Side-chain preferences of a nanobody modelled against ribonuclease VapC

The starting design is a nanobody that sits with its CDR1 and CDR3 loops against a largely helical face of ribonuclease VapC. All structures and binding outcomes described here are computed predictions, not measurements.

Target sequence: MTYVLDTNVVSALRVPSRNPAVAAWADSVEPSEQFISAITLAEIERGVIAKERTDPTQGEHLRRWFDTKVLPVFARRTLPFDLPAARILASYRVPEHSPYDDALTAAVAQAADKTVVTRNTRHFEPLGVRCLDPWSHH

Starting nanobody: QLQLVESGGGLVQAGGSMRLSCAASRNLFGYDFGWHRQAPGKQRELVAKITDTGIDYADSVKGRFTISRDNTKNTVYLQMNSLKVEDTAVYYCAARNVILSHRYWGQGTQVTVSS

Predicted structure:
């Protein structure tokens, strides 16, 4: 089983001690089976850039985390938004049934036959993609 | 959870060779691996480290020791050549989950180099 980590999961893993259930879930799965979408990568970096603008001290901490952790860790496990994903996205009923940003992640995961890992499973279940909530991990 | 089991230690004469093995309970991708050693009366020290991006050695073993990995057997090796009495130590396999930064240690294996 392979997984696509949503933005909220990647963010939680920045401080595993503050997110023990998410950390326990991530430890239960081989790191090689944990992926992100290129769209999630862009979302995370856009958040870093915005924080650098509004709070340079915190922005510097997040930039260091992004550059030294997120990019190197997921360098070979970042999934593209490609033609198969685009065709899947087109079939979704959004924004009527789910937020559009979540649908982008779902389409990438479904195209790659992977399970979405997210706090917000109610946003993914209507799209018919496999998902799980790591905050509920035991 | 990742488990590590070391093997291959023992008694060897100075100038000899020995290969240590570390069997991992999981696919090796996504972990950094290293060999550490602790000699009597000394602090545990890094000997060799293998990551996705490269390999590093302690100066004291460079040119004599080689760390390697076999992804088909989920095993990390330390080939030790030209052994010296000062290489006598308990050798520990270590891994770090690159996503979590958690470390995992084996139980250690004794290497004794006799003159």
């Amino acid at each position: 089983m392979t997984y696509v980590l949503d933005t909220n999961v990647v963010s939680a893993l920045r401080v595993p001690s503050r997110n023990p259930a998410v950390a326990a879930w991530a430890d239960s799965v081989e790191p090689s089976e944990q992926f992100i979408s290129a769209i999630t990568l862009a979302e995370i970096e856009r958040g870093v850039i915005a924080k650098e603008r509004t709070d340079p001290t915190q922005g510097e901490h997040l930039r260091r985390w992004f550059d030294t952790k997120v990019l190197p860790v997921f360098a070979r496990r970042t999934l593209p938004f490609d033609l198969p994903a685009a065709r899947i996205l087109a079939s979704y009923r959004v924004p009527e049934h789910s937020p559009y940003d979540d649908a982008l992640t779902a389409a990438v995961a479904q195209a790659a036959d992977k399970t979405v890992v997210t706090r917000n499973t109610r946003h993914f279940e209507p799209l018919g993609v496999r998902c799980l909530d790591p905050w509920s991990h035991h | 959870q990742l488990q590590l089991v070391e093997s291959g230690g023992g008694l060897v004469q100075a100038g000899g060779s020995m290969r240590l093995s570390c069997a991992a309970s999981r696919n090796l991708f996504g972990y950094d691996f290293g060999w550490h050693r602790q000699a009597p009366g000394k602090q545990r020290e890094l000997v060799a480290k293998i990551t996705d991006t490269g390999i590093d050695y302690a100066d004291s073993v460079k040119g004599r020791f080689t760390i390697s990995r076999d992804n088909t057997k989920n095993t990390v090796y330390l080939q030790m050549n030209s052994l010296k009495v000062e290489d006598t130590a308990v050798y520990y396999c270590a891994a770090r989950n690159v996503i979590l930064s958690h470390r995992y240690w084996g139980q250690g294996t004794q290497v004794t180099v006799s003159s």

Numbering is sequential along each chain, not by an antibody scheme, and residues belong to the nanobody unless marked as the target's. In CDR1, R26 hydrogen-bonds to the backbone of target D27, both R26 and N27 contact target E30, and Y31 rests on target P31. In CDR3, V98 lies against target V73, I99 against target P31 and Q34, and L100 along target A23, A26 and D27. S101 and Y104 hydrogen-bond to target K69 and D27, respectively.

The first variant combines F29E in CDR1 with V98L in CDR3, and predicted binding is improved. F29 only grazes target P31 and S32, whereas the glutamate forms salt bridges with target loop residues R76 and R77. L98 makes little contact, and I99 leaves target P31 and Q34. Charge pairing is a plausible source of the gain, although neither mutation is isolated. Both are kept in the baseline, the best design so far, on which subsequent variants are built and judged.

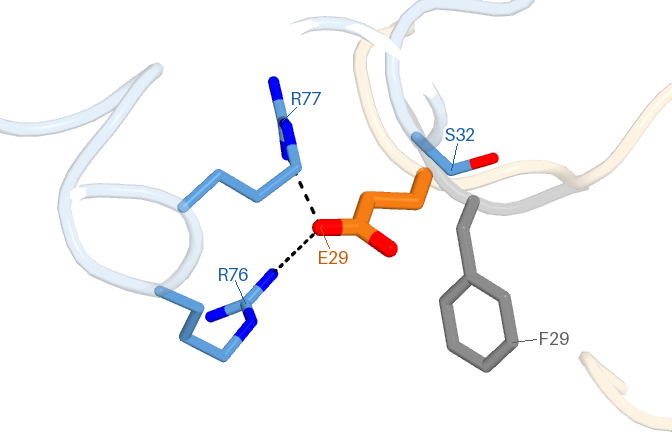
F29E beside target S32, R76 and R77, with the old side chain gray, the new one orange and target residues blue. Dashes in these pictures mark polar contacts in a single prediction; the discussion ignores those that don't recur across predictions.

Pairing E29D with L100F ranks far lower. No reliable pose emerges, so explanations are tentative: the shorter aspartate may fall short of the target arginines, or the phenyl ring may crowd target A23 and A26.

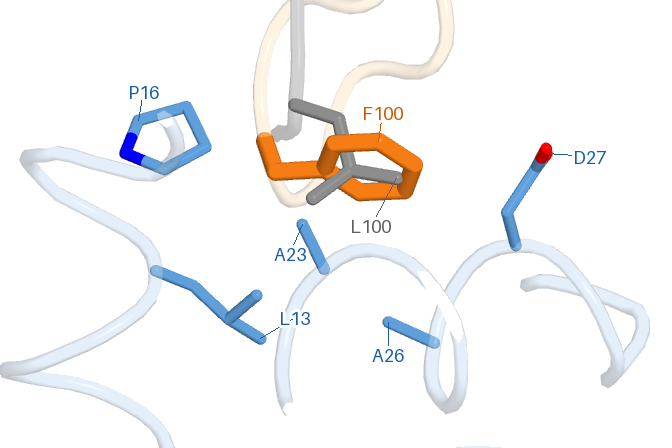
L100F near target P16, A23, A26 and D27.

With E29I and I99R, predicted binding is greatly reduced, and the nanobody's placement is uncertain. Isoleucine cannot form the glutamate's salt bridges, while arginine brings charge to where I99 now meets target K69 and V73. Either could be costly.

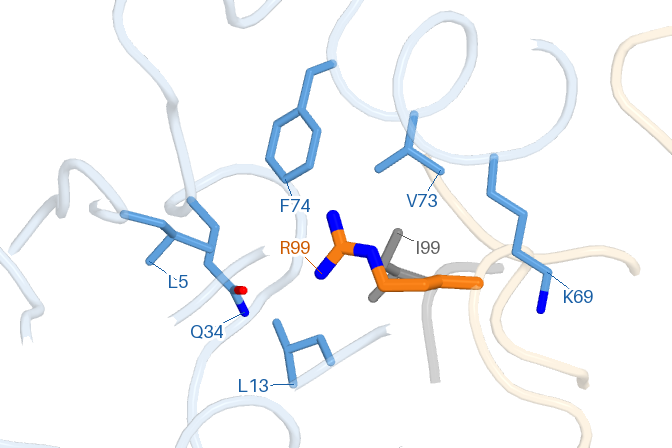
I99R laid onto the baseline pose, near target L13, K69, V73 and F74.

The CDR1 pair R26N and E29A scores far below the baseline. Alanine removes the carboxylate, and asparagine may be too short to reach the backbone of target D27 as arginine does, though there is no dependable structure to confirm this.

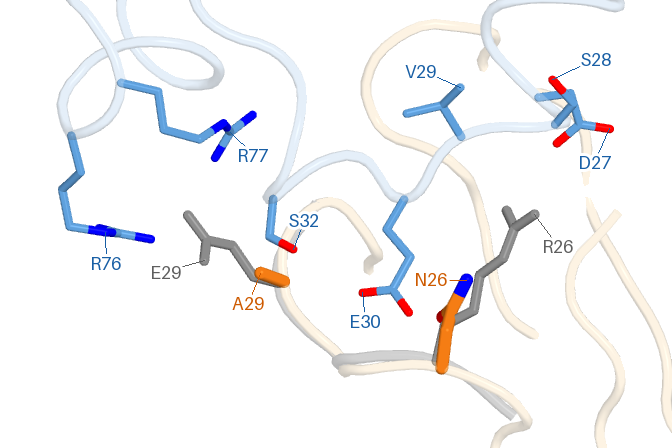
R26N and E29A overlaid on the baseline pose, with target D27, E30, R76 and R77.

In CDR3, N97Q with L98R is strongly disfavored by the calculation. N97 only brushes target D27 and P31, as L98 does target K69 and V73, so lost contacts hardly explain why the variant finds no clear binding mode. Repulsion between arginine and target K69 is one possibility.

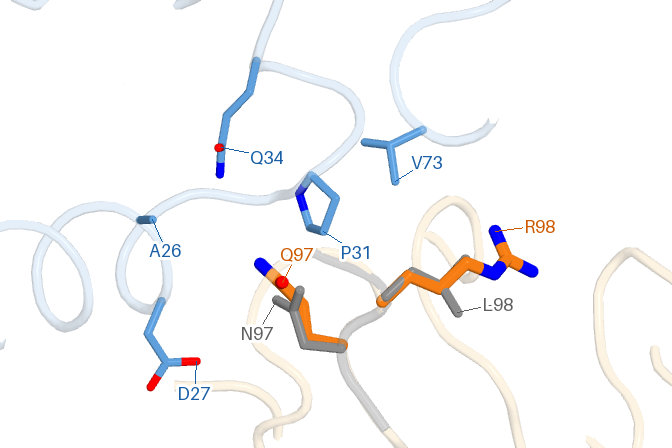
N97Q and L98R with target D27, P31 and V73.

Combining L98R with I99R sharply reduces predicted binding and leaves the pose unresolved. Two positive side chains replace aliphatic ones beside target K69 and V73, probably a poor match for both the lysine's charge and the valine's nonpolar surface.

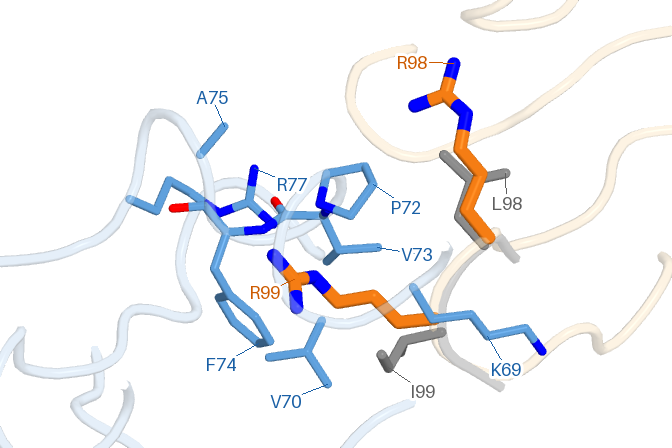
L98R and I99R placed on the baseline pose, near target K69, P72, V73 and F74.

A variant carrying R26F in CDR1 and Y104F in CDR3 ranks far lower, without a credible complex. Both original side chains hydrogen-bond to target D27. Phenylalanine has no donor on its ring, so the loss may reflect weaker anchoring of both loops.

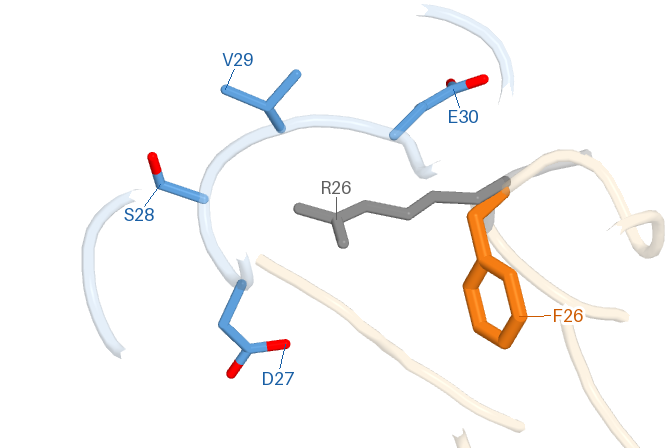
R26F superimposed on the baseline pose, beside target D27, S28 and E30.

I99R alone scores far below the baseline and cannot be placed reliably. This mutation is thus sufficient for a large penalty, presumably because a charged group is costly to bury beside target V73. The earlier pairs containing it therefore say little about E29I or L98R.

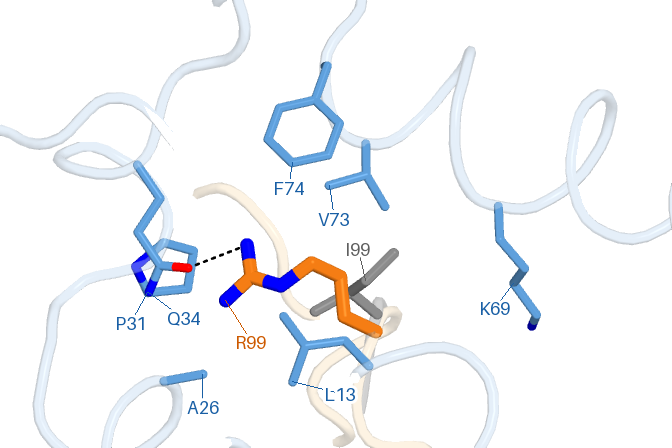
I99R among target L13, K69, V73 and F74.

The calculation strongly disfavors G30D, in CDR1. Glycine lies just within reach of target P31, and the variant has no settled pose. There may be no room for a side chain, or the loop may need glycine's backbone freedom.

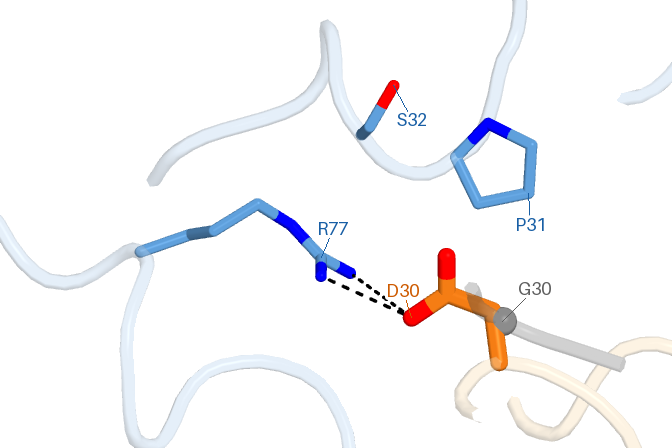
G30D near target P31, S32 and R77.

I99L ranks higher and becomes the baseline. The side chain's packing shifts from target K69 and V73 to target V73 and F74, although L100 loses target P16 and A23. Leucine is the same size as isoleucine but branches further from the backbone, which may suit this hydrophobic patch better.

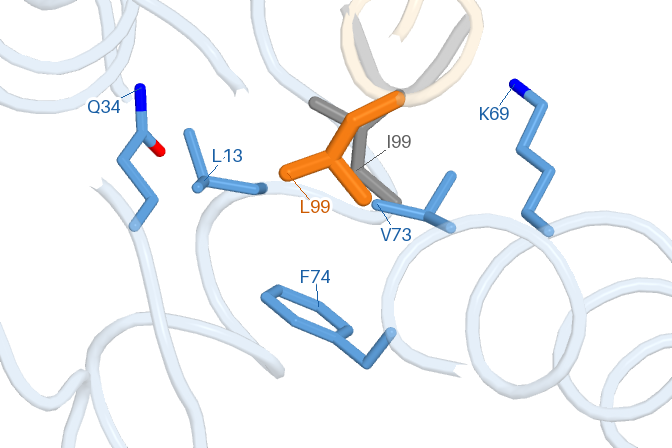
I99L with target K69, V73 and F74.

Predicted binding is much reduced by R26G with N27E, and no trustworthy pose results. Glycine gives up the arginine's hydrogen bonding and its packing on target E30. Glutamate, replacing an asparagine that skims target E30 and S32, may also be repelled by that acidic neighbor.

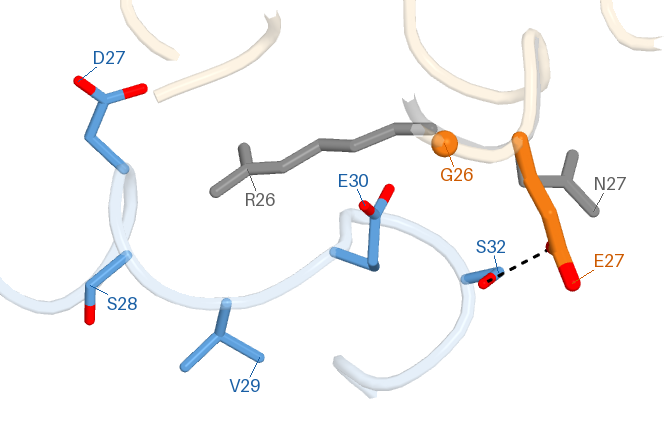
R26G and N27E beside target D27, E30 and S32.

D52Y, in CDR2, scores above the baseline and is carried forward. The aspartate has no persistent partner, whereas tyrosine lies against target T68 and P72 and hydrogen-bonds to the backbone of the former. L98 also settles onto target V73. The larger aromatic side chain appears to bring a third loop into the interface.

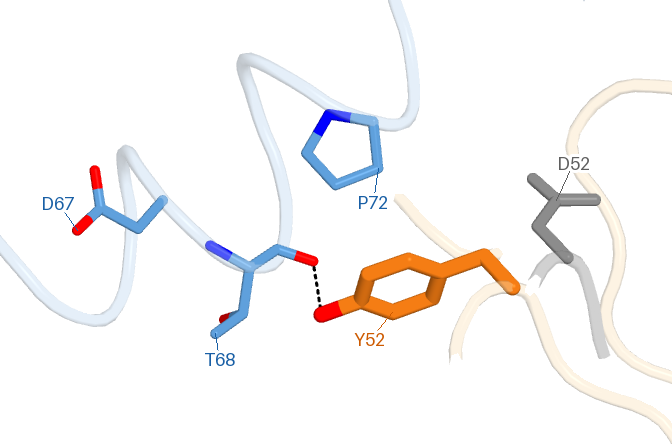
D52Y near target D67, T68 and P72.

L99K ranks far lower, with no convincing bound arrangement. Lysine replaces a leucine nestled against target V73 and F74. Together with I99R, this suggests that a long aliphatic stem cannot compensate for a positive tip at this site.

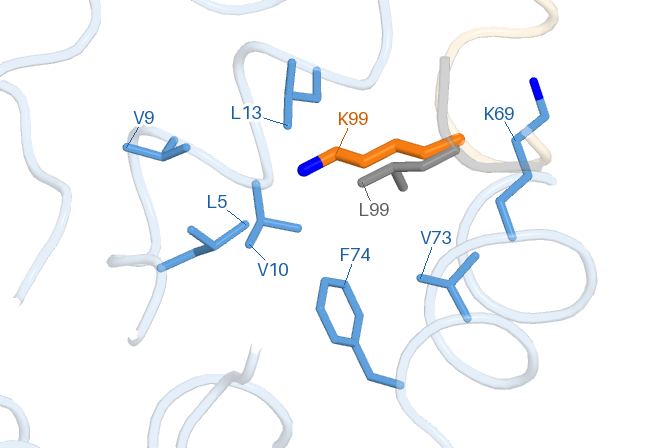
L99K laid onto the baseline pose, among target L13, K69, V73 and F74.

N27K with L100N is heavily disfavored. N27 rests on target S32, which lysine only skims. N100 hydrogen-bonds to target D27 and touches target P16, but gives up leucine's packing on target L13 and A26. R26 also loses a hydrogen bond to the backbone of target S28. The new polar contact seems not to repay these losses, though the mutations' separate effects are unknown.

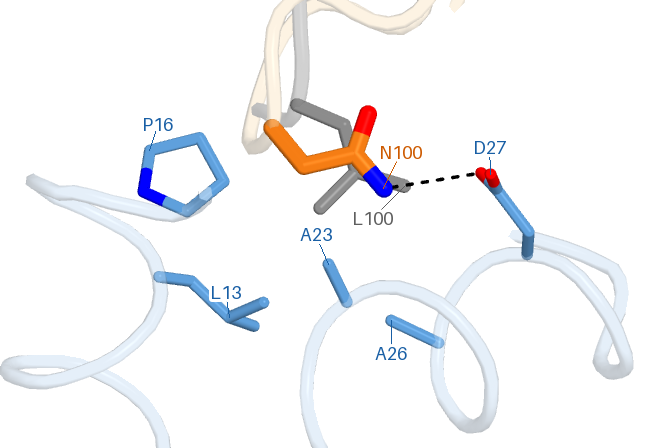
L100N with target L13, P16, A26 and D27.

Together, L98V and L100I improve predicted binding, and both enter the baseline. The restored valine meets target K69 as well as V73, while isoleucine keeps target L13 and D27 but leaves target A26. Y52 loses its contacts with target T68, and L99 its packing on target V73. These contacts do not readily explain the gain; the two β-branched residues may help shape CDR3.

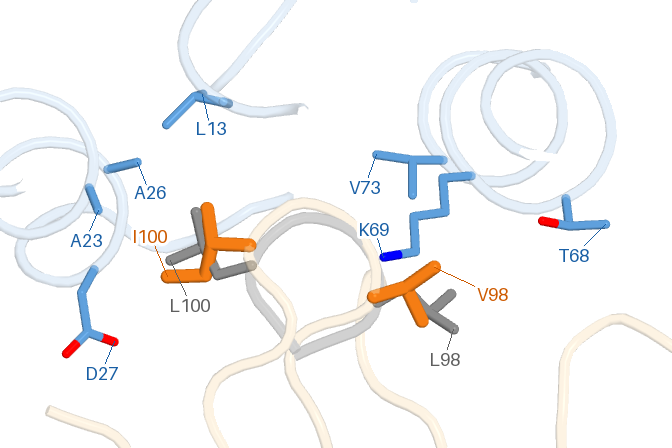
L98V and L100I near target L13, D27, K69 and V73.

The variant with G30P and Y31F scores far below the baseline and lacks a well-defined pose. Phenylalanine retains the ring that rests on target P31 but drops the hydroxyl, while proline restricts the backbone. A need for glycine would agree with G30D, although Y31F may contribute.

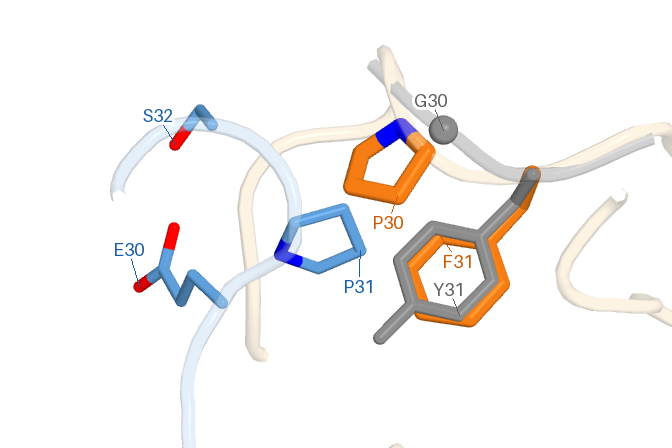
G30P and Y31F overlaid on the baseline pose, with target E30, P31 and S32.

S101D, in CDR3, leaves predicted binding essentially unchanged, and serine is retained. A hydrogen bond to target K69 becomes a salt bridge, whose attraction may be offset by the cost of stripping water from the carboxylate.

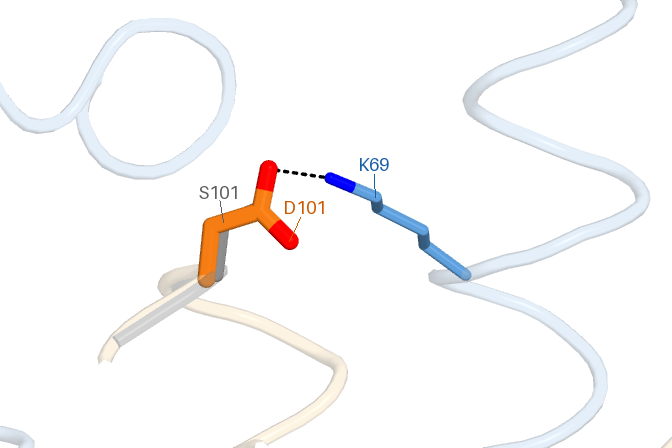
S101D beside target K69.

V98G greatly reduces predicted binding, and the complex is no longer modelled with confidence. Glycine removes the side chain lying on target K69 and V73 and may also loosen CDR3.

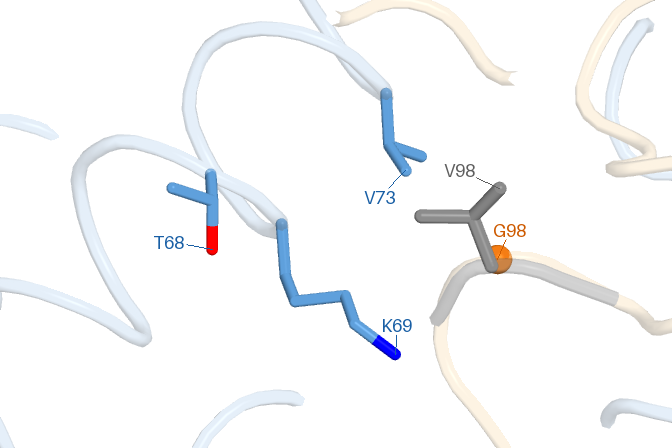
V98G near target T68, K69 and V73.

The best design overall carries F29E, D52Y, I99L and L100I, with position 98 back at its original valine. It ranks far above the start, and its interface is predicted with confidence.

Final nanobody: QLQLVESGGGLVQAGGSMRLSCAASRNLEGYDFGWHRQAPGKQRELVAKITYTGIDYADSVKGRFTISRDNTKNTVYLQMNSLKVEDTAVYYCAARNVLISHRYWGQGTQVTVSS

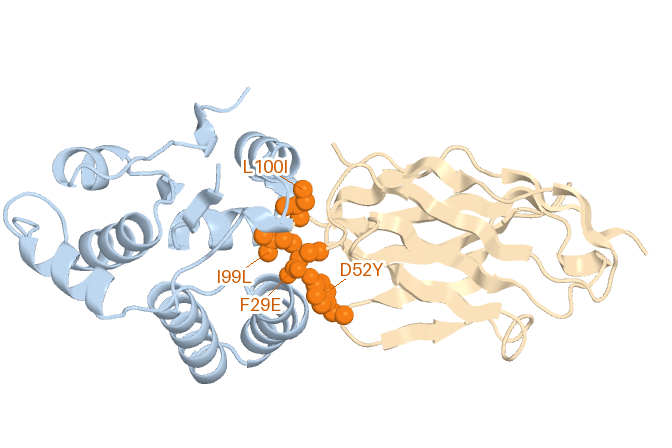
The final complex, with the target pale blue, the nanobody pale orange and side chains that differ from the start as orange spheres.

Against this face of VapC, the predictions favor an aliphatic CDR3 segment flanked by polar anchors. Valine at 98 covers target K69 and V73, leucine at 99 meets target L13 and F74, and isoleucine at 100 meets target L13 and D27. Tyrosine at 52 extends the packing over target P72 and V73. The favored anchors are glutamate at 29 for target R76 and R77, and hydrogen-bond donors such as R26 and Y104 for target D27, although the evidence for these, as for position 100, comes from paired mutations. Position 101 accepts serine or aspartate opposite target K69.

The predictions most clearly disfavor positive charge at 99, removal of the side chain at 98, and replacement of glycine at 30 by aspartate. Paired mutations also caution against arginine at 98, proline at 30 and a polar residue at 100.